Target, a YlbF family regulator from Eubacterium cellulosolvens: MDEVTVKLQELINAMKKSEDYVRYRELEAKLNNDPEMRQRIDQYRQRVFDMQQADRDLFEETDYVLHEFNTLLTEQTASDFLDAEGAVCRMIQRVVDAINREVDVKIPRV

Starting design, a 69-residue minibinder: MKSAKEEIRELIQNGFDKEKLKKILEEMAENEKHLELVKKVKEALDGGPSPNSFIEAIKFLKEIIEEEQ

Predicted starting complex, target first:
Amino acid sequence: MDEVTVKLQELINAMKKSEDYVRYRELEAKLNNDPEMRQRIDQYRQRVFDMQQADRDLFEETDYVLHEFNTLLTEQTASDFLDAEGAVCRMIQRVVDAINREVDVKIPRV
Amino acid sequence: MKSAKEEIRELIQNGFDKEKLKKILEEMAENEKHLELVKKVKEALDGGPSPNSFIEAIKFLKEIIEEEQ
């Protein structure tokens, strides 16, 4: 068995057992039972993605988005899910960044 | 010569570039300016596709810009 593959699986298992990942999955399951809230979260997600691509002032756009979605963002389940999502994404990014920094391979850009 | 705040404002108005923003934040941290806010922006930028992380980054950037007004 390839040692890199063994250690990768151990890392993946540790990430899946983390408090952040377990919390994220629990909240995701709650949302699967609340299609209206899930739709509102998807709308918020799409709106934030769209503003990142826009050629408009992000300070102003952020104020509009927070106002538009204020009710959603103060709901406990939605707020908790979005926070958990952020925590998992940051954990993944830290792992990716550490690998790229410590395994020094120049990757060409096309 | 552009200041760090001027460069941030350009990113906000003309196209978000995560890697360029990270470089600006590293320079601000080296000069010990806005250290707590810079740390918060850097943590938020590690949130990848998370919409809340992006919103937090913009909110903290706004605080940096407005602190010296």

The site is mostly helical. It includes a hydrophobic stretch formed by target V48, M51, L58, F59 and L66, with Y44 and L82 to one side, a loop at D55 to D57, and a more polar edge around R90 and Q93. The binder meets it chiefly with its fourth helix, from P51 to I65, assisted by I12 in the first helix and F16 in the following loop. All structures and binding effects described here come from computation, and none has been measured. Each design is made from the template, meaning the best design so far, and compared with it.

Carrying D46S and L61I, the binder is predicted to be no stronger or weaker than the template. Binder D46, in the third helix, lies against target Q93 with its negative charge close to target D97. Serine keeps the Q93 contact and removes that charge, while isoleucine at binder position 61 meets target F59 as leucine does. Binder Q13 also gains a hydrogen bond to target D57. These changes bring no net benefit, and neither edit is kept.

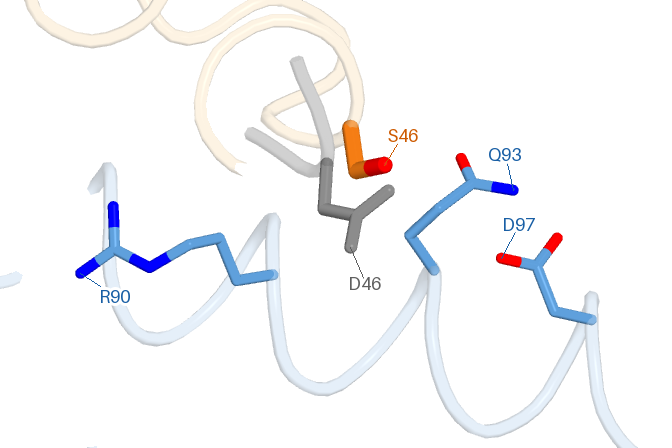
D46S near target R90, Q93 and D97, with the old side chain in gray, the new one in orange and the target's residues in blue. Dashes in these pictures mark polar contacts in a single prediction; some don't hold up in repeat predictions, and the text doesn't count them.

The pairing of S50R and I65A seems to hurt predicted binding. In the template, binder S50 sits in the loop before the fourth helix, against target C89, and binder I65 rests on target F59. The edited binder cannot be placed reliably, so its contacts are unknown. A long cation may fit poorly near target R90, and alanine offers F59 little surface, but either edit could be responsible. The template stands.

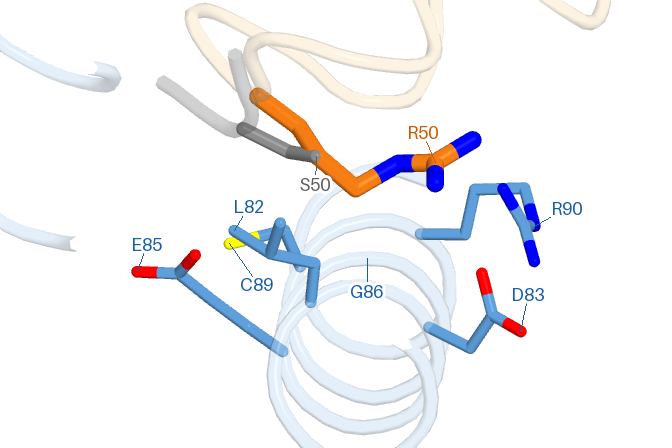
S50R with target E85, G86, C89 and R90 among the surrounding residues.

With edits N52H and I58V, predicted binding to the target is diminished. Both positions are in the binder's fourth helix, where N52 hydrogen-bonds to target Y44 and touches L82, and I58 lies across target L58 and F59. Histidine brings a larger polar group and valine removes a carbon. No dependable model of the complex emerges to separate their effects, and the pair is dropped.

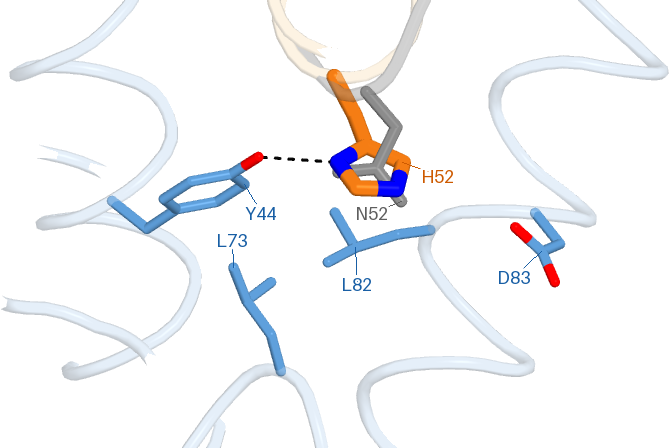
N52H beside target Y44, L73, L82 and D83.

It seems from the prediction that F16D and F54V, placed in the template, are very unfavorable to binding. Binder F54 normally sits among target V48, M51, Q52 and L58, and binder F16 covers L58 from its loop. The new arrangement is unresolved. Losing both rings plausibly leaves this greasy patch poorly covered, and aspartate would put a charge beside it. Neither edit goes forward.

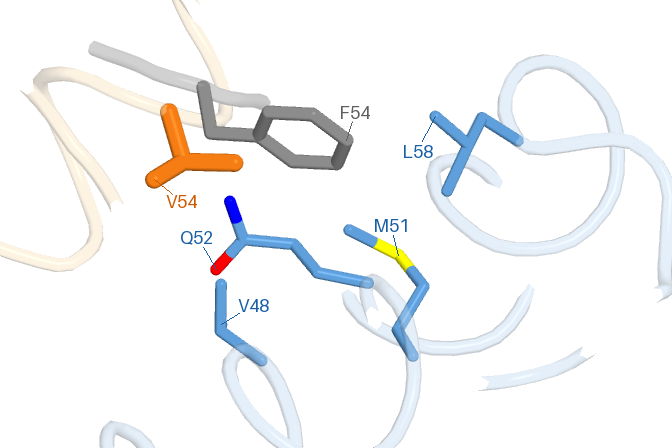
F54V among target V48, M51, Q52 and L58.

If the binder undergoes K18H and I58M, its complex with the target is expected to form less readily. Binder K18, in the second helix, only grazes target Q93, whereas binder I58 lies against target L58 and F59. Methionine is still hydrophobic, but it is unbranched and more flexible, which may suit that surface less well. With no trustworthy placement and a second edit present, this remains a guess. The template is unchanged.

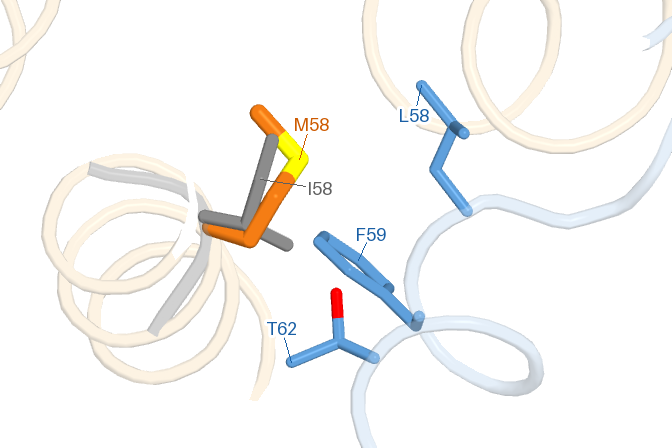
I58M next to target L58, F59 and T62.

With I12G and F54M, the modelled complex seems more loosely bound. In the template, binder I12 contacts target D57, L58 and F59, and its backbone hydrogen-bonds to the backbone of L58. Glycine removes the side chain and can loosen the helix that presents this bond. Methionine, meanwhile, replaces the rigid ring of binder F54 with a flexible chain. The binding geometry is uncertain and either change could explain the loss, so both are discarded.

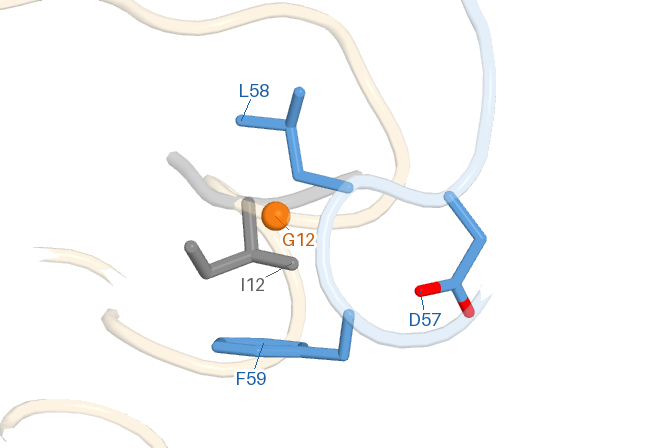
I12G opposite target D57, L58 and F59.

Carrying F16I and P51Y, the binder is probably much weaker than the template. Binder P51 begins the fourth helix, tucked against target Y44, R45 and V48. Tyrosine may be too bulky there, and it gives up the backbone rigidity of proline. Isoleucine also changes the shape that binder position 16 offers target L58. The prediction settles on no clear complex that could show which matters more, and the template stays.

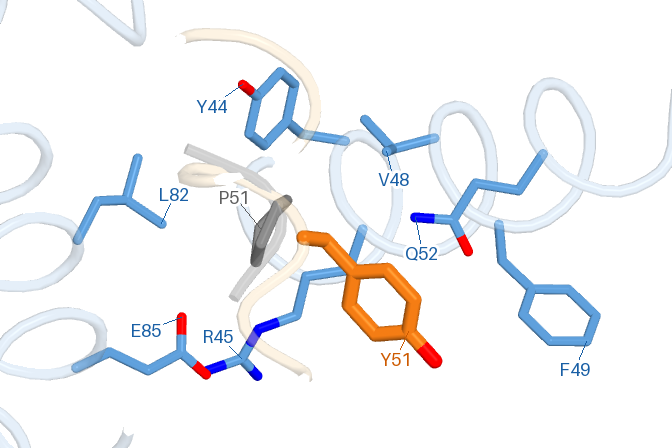
P51Y with nearby target residues including Y44, R45, V48 and L82.

The combination of F16M and D46Q seems not to matter for predicted binding. Methionine only brushes target L58, where binder F16 makes fuller contact. Glutamine keeps the contact of binder position 46 with target Q93 and removes the like charge near D97, and binder N52 gains a hydrogen bond to target D83. Small gains and losses may cancel, or all may be minor. The ring at position 16 appears dispensable in this setting, but the edits are not adopted.

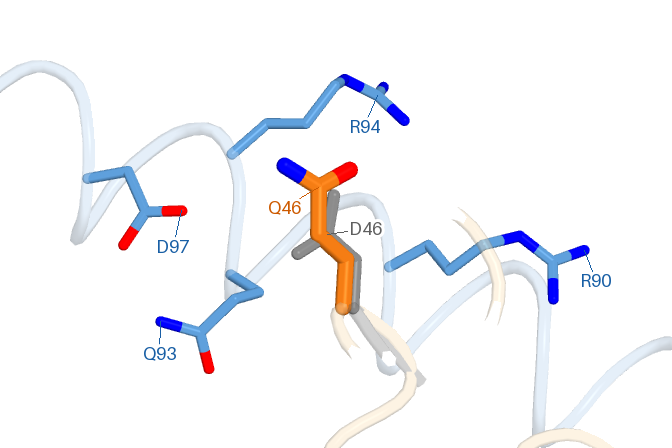
D46Q facing target R90, Q93, R94 and D97.

After edits F54I and I58V, predicted binding is roughly preserved. Isoleucine at binder position 54 keeps target V48 and Q52 but no longer reaches M51 or L58. Valine at binder position 58 holds target L58 and F59 and adds T62. Elsewhere, binder F16 reaches target Q52 and binder N52 bonds to target D83, while the salt bridge from binder K62 to target D63 is lost. The new contacts may compensate for the smaller side chain at 54, so an aromatic ring is not strictly required there. The template is retained.

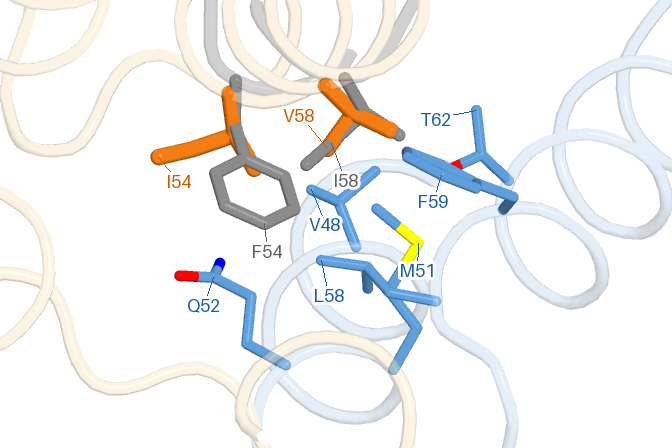
F54I and I58V against target V48, M51, Q52, L58, F59 and T62.

It seems that L61Y and I65Y, when modelled in the template, are unfavorable to binding. Binder L61 and I65 lie a turn apart on the fourth helix, and both touch target F59. Aromatic rings can pair well with phenylalanine, but these tyrosines may crowd the space or bury their hydroxyls without partners. The model is too uncertain to check this, and the pair is set aside.

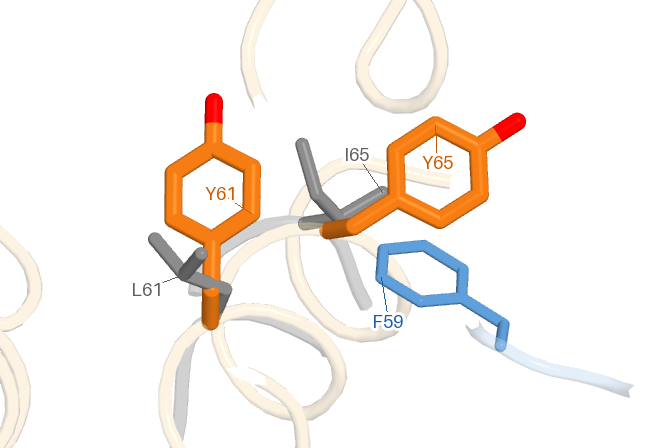
L61Y and I65Y around target F59.

If the binder undergoes D46W, the complex is predicted to form more readily. Tryptophan removes the like charge near target D97, yet makes only glancing contact with Q93 and D97. Binder Q13 gains contact and a hydrogen bond with target D57, while the hydrogen bond from binder S53 to target R90 and the K62 salt bridge to target D63 disappear. Charge removal alone is an incomplete explanation, since the serine and glutamine designs remove it too, albeit alongside other edits. The gain belongs to this edit, though the contacts do not show why. D46W enters the template.

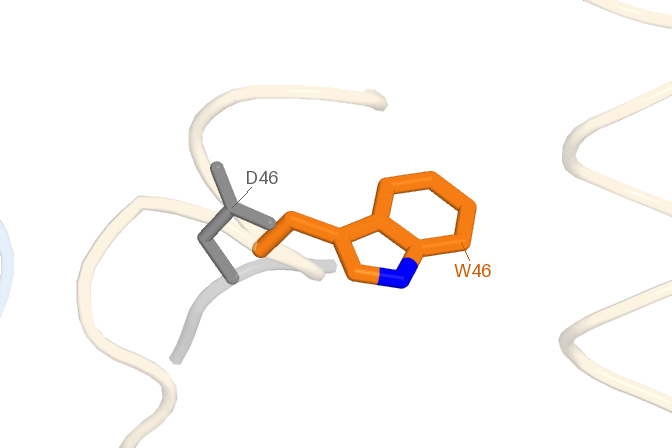
D46W with the old binder laid onto the new pose and no target residue close enough to be drawn.

With Q13N and F54V, the predicted complex seems far more loosely bound. Binder Q13, in the first helix, now hydrogen-bonds to target D57 and touches F59, and the shorter asparagine may not reach. No reliable structure is available to confirm that. Both designs containing F54V fall steeply, which suggests that valine is too small for the patch around target V48 and M51, although neither isolates it. The template keeps Q13 and F54.

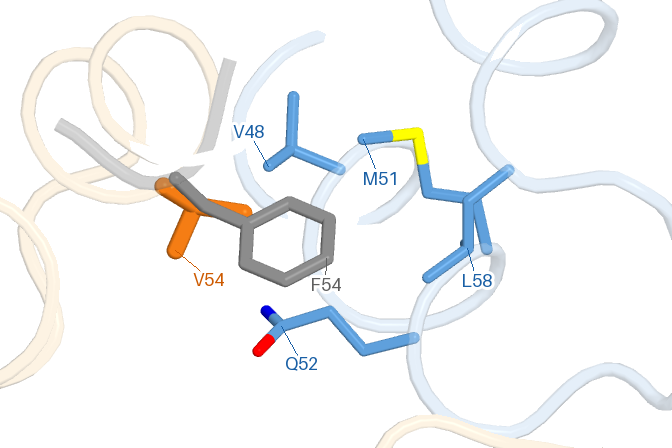
F54V within the patch formed by target V48, M51, Q52 and L58.

Carrying W46H and K62F, the binder is expected to be much weaker than the template. Histidine touches target Q93 and hydrogen-bonds to D97, phenylalanine meets target F59 as binder K62 does, and binder N52 gains a bond to target D83. However, binder Q13 loses target D57 and binder I58 loses target L58. The new hydrogen bonds may be poor compensation for a disturbed fit around L58 and F59. Phenylalanine also cannot pair with the nearby target D63, although the template lacks that bridge too. Neither edit can be singled out, and neither is kept.

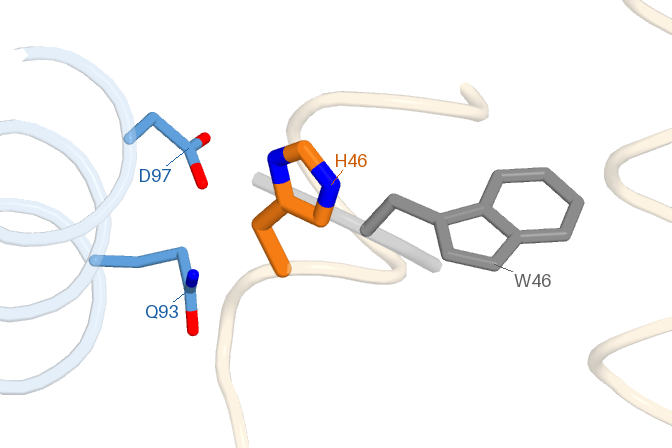
W46H alongside target Q93 and D97.

Combining N52H with I65V seems to help predicted binding. Histidine preserves the hydrogen bond from binder position 52 to target Y44 and the contact with L82, and it also lies against Y44 itself. Valine at binder position 65 still reaches target F59. The salt bridge from binder K62 to target D63 returns, while binder Q13 loses its hydrogen bond to target D57. A polar ring is a plausible match for tyrosine, but the credit is shared, and the earlier loss with N52H and I58V suggests that context matters. Both edits join the template.

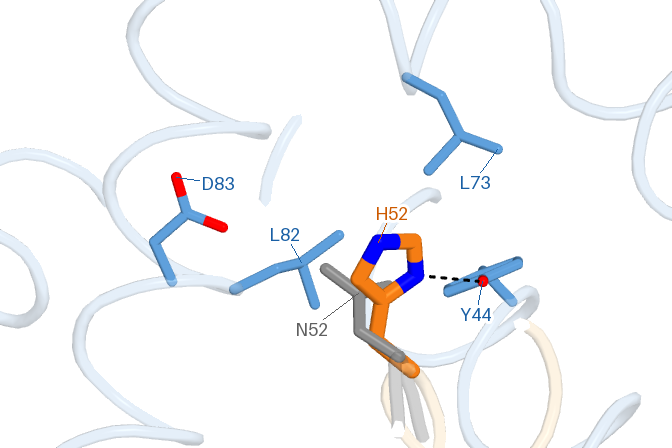
N52H with target Y44, L73, L82 and D83 around it.

With edits E32G and E43D, predicted binding is enhanced. Binder position 32 lies in a loop and has no steady contact with the target before or after. Binder E43, in the third helix, touches target R90, and the shorter aspartate gives up that contact. Elsewhere, binder I12 recovers contact with target D57 and binder L61 with target F59, while binder Q13 leaves F59. A small change in how the binder sits may be responsible, since local contacts do not explain the gain. Both edits are carried forward.

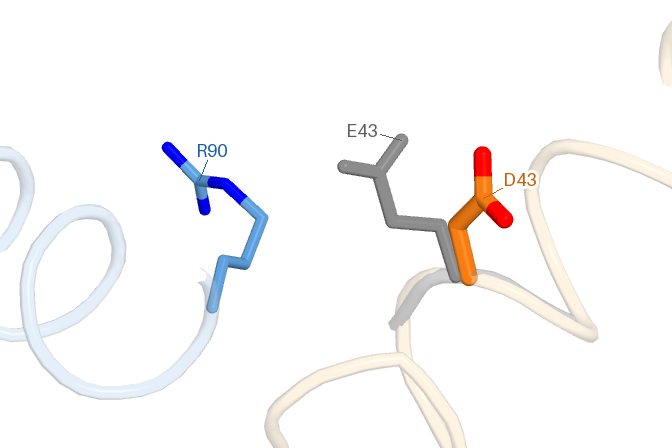
E43D near target R90.

It seems that F54N, placed in the template, is strongly unfavorable to predicted binding. This edit stands alone, so the loss can be assigned to binder position 54. The complex can no longer be modelled with confidence. Asparagine is small and polar, and it probably cannot cover target V48, M51 and L58 as phenylalanine does, nor find good hydrogen-bond partners among those side chains. F54 stays.

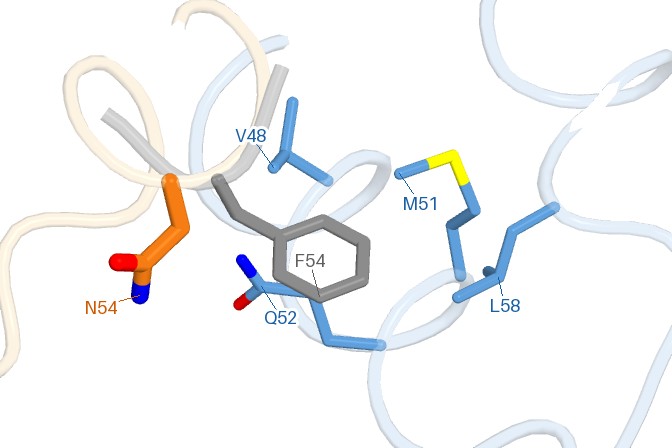
F54N facing target V48, M51, Q52 and L58.

If the binder undergoes I12L, the complex is expected to form less readily. Leucine keeps the backbone hydrogen bond to target L58 and the contacts with L58 and F59, but loses target D57. Binder I58 and L61 both lose target F59, although binder K62 gains a hydrogen bond to its backbone. Moving the side-chain branch outward apparently disturbs the way the first and fourth helices enclose F59, even though size and hydrophobicity hardly change. The template keeps I12.

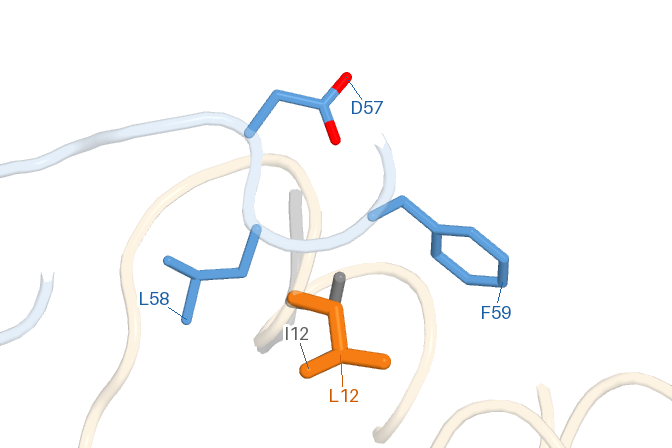
I12L against target D57, L58 and F59.

The best design overall carries E32G, E43D, D46W, N52H and I65V. It is predicted to bind far better than the starting design, and its interface is modelled with confidence.

Final design: MKSAKEEIRELIQNGFDKEKLKKILEEMAENGKHLELVKKVKDALWGGPSPHSFIEAIKFLKEIVEEEQ

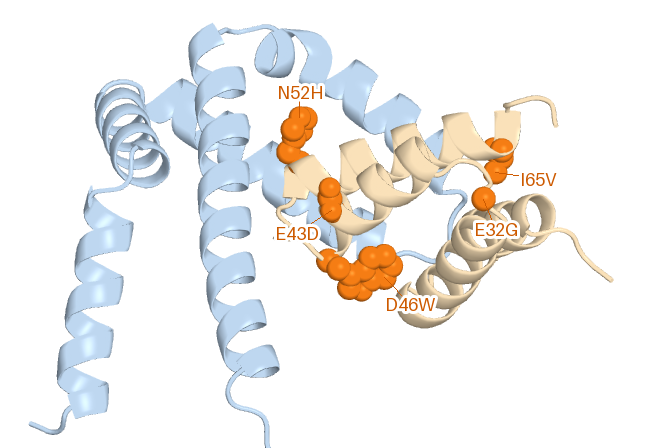
The whole final complex, with the target in pale blue, the binder in pale orange and the side chains that differ from the start as orange spheres.

For this target, the predictions favor close hydrophobic coverage by the binder's fourth helix. Binder position 54 needs a sizeable nonpolar side chain against target V48, M51 and L58. Phenylalanine is the best supported, and isoleucine is tolerated alongside I58V. Binder P51 and I55 extend this surface, while F16 covers target L58. Around target F59, the favored set is aliphatic: binder I12, I58, L61 and V65. Position 12 prefers isoleucine to leucine and also supplies a backbone hydrogen bond to target L58.

At the edges, the favored design has binder H52 against target Y44 and L82, K62 paired with target D63, and tryptophan at position 46. It also has G32 and D43, though their benefit, like that of W46, is not explained by direct contacts. The predictions argue most clearly against asparagine at 54 and leucine at 12. On evidence from paired edits, they also discourage valine at 54, glycine at 12, and added aromatic bulk at 51, 61, 62 or 65. Extra peripheral hydrogen bonds do not reliably improve predicted binding, so the fit around target V48, M51, L58 and F59 comes first.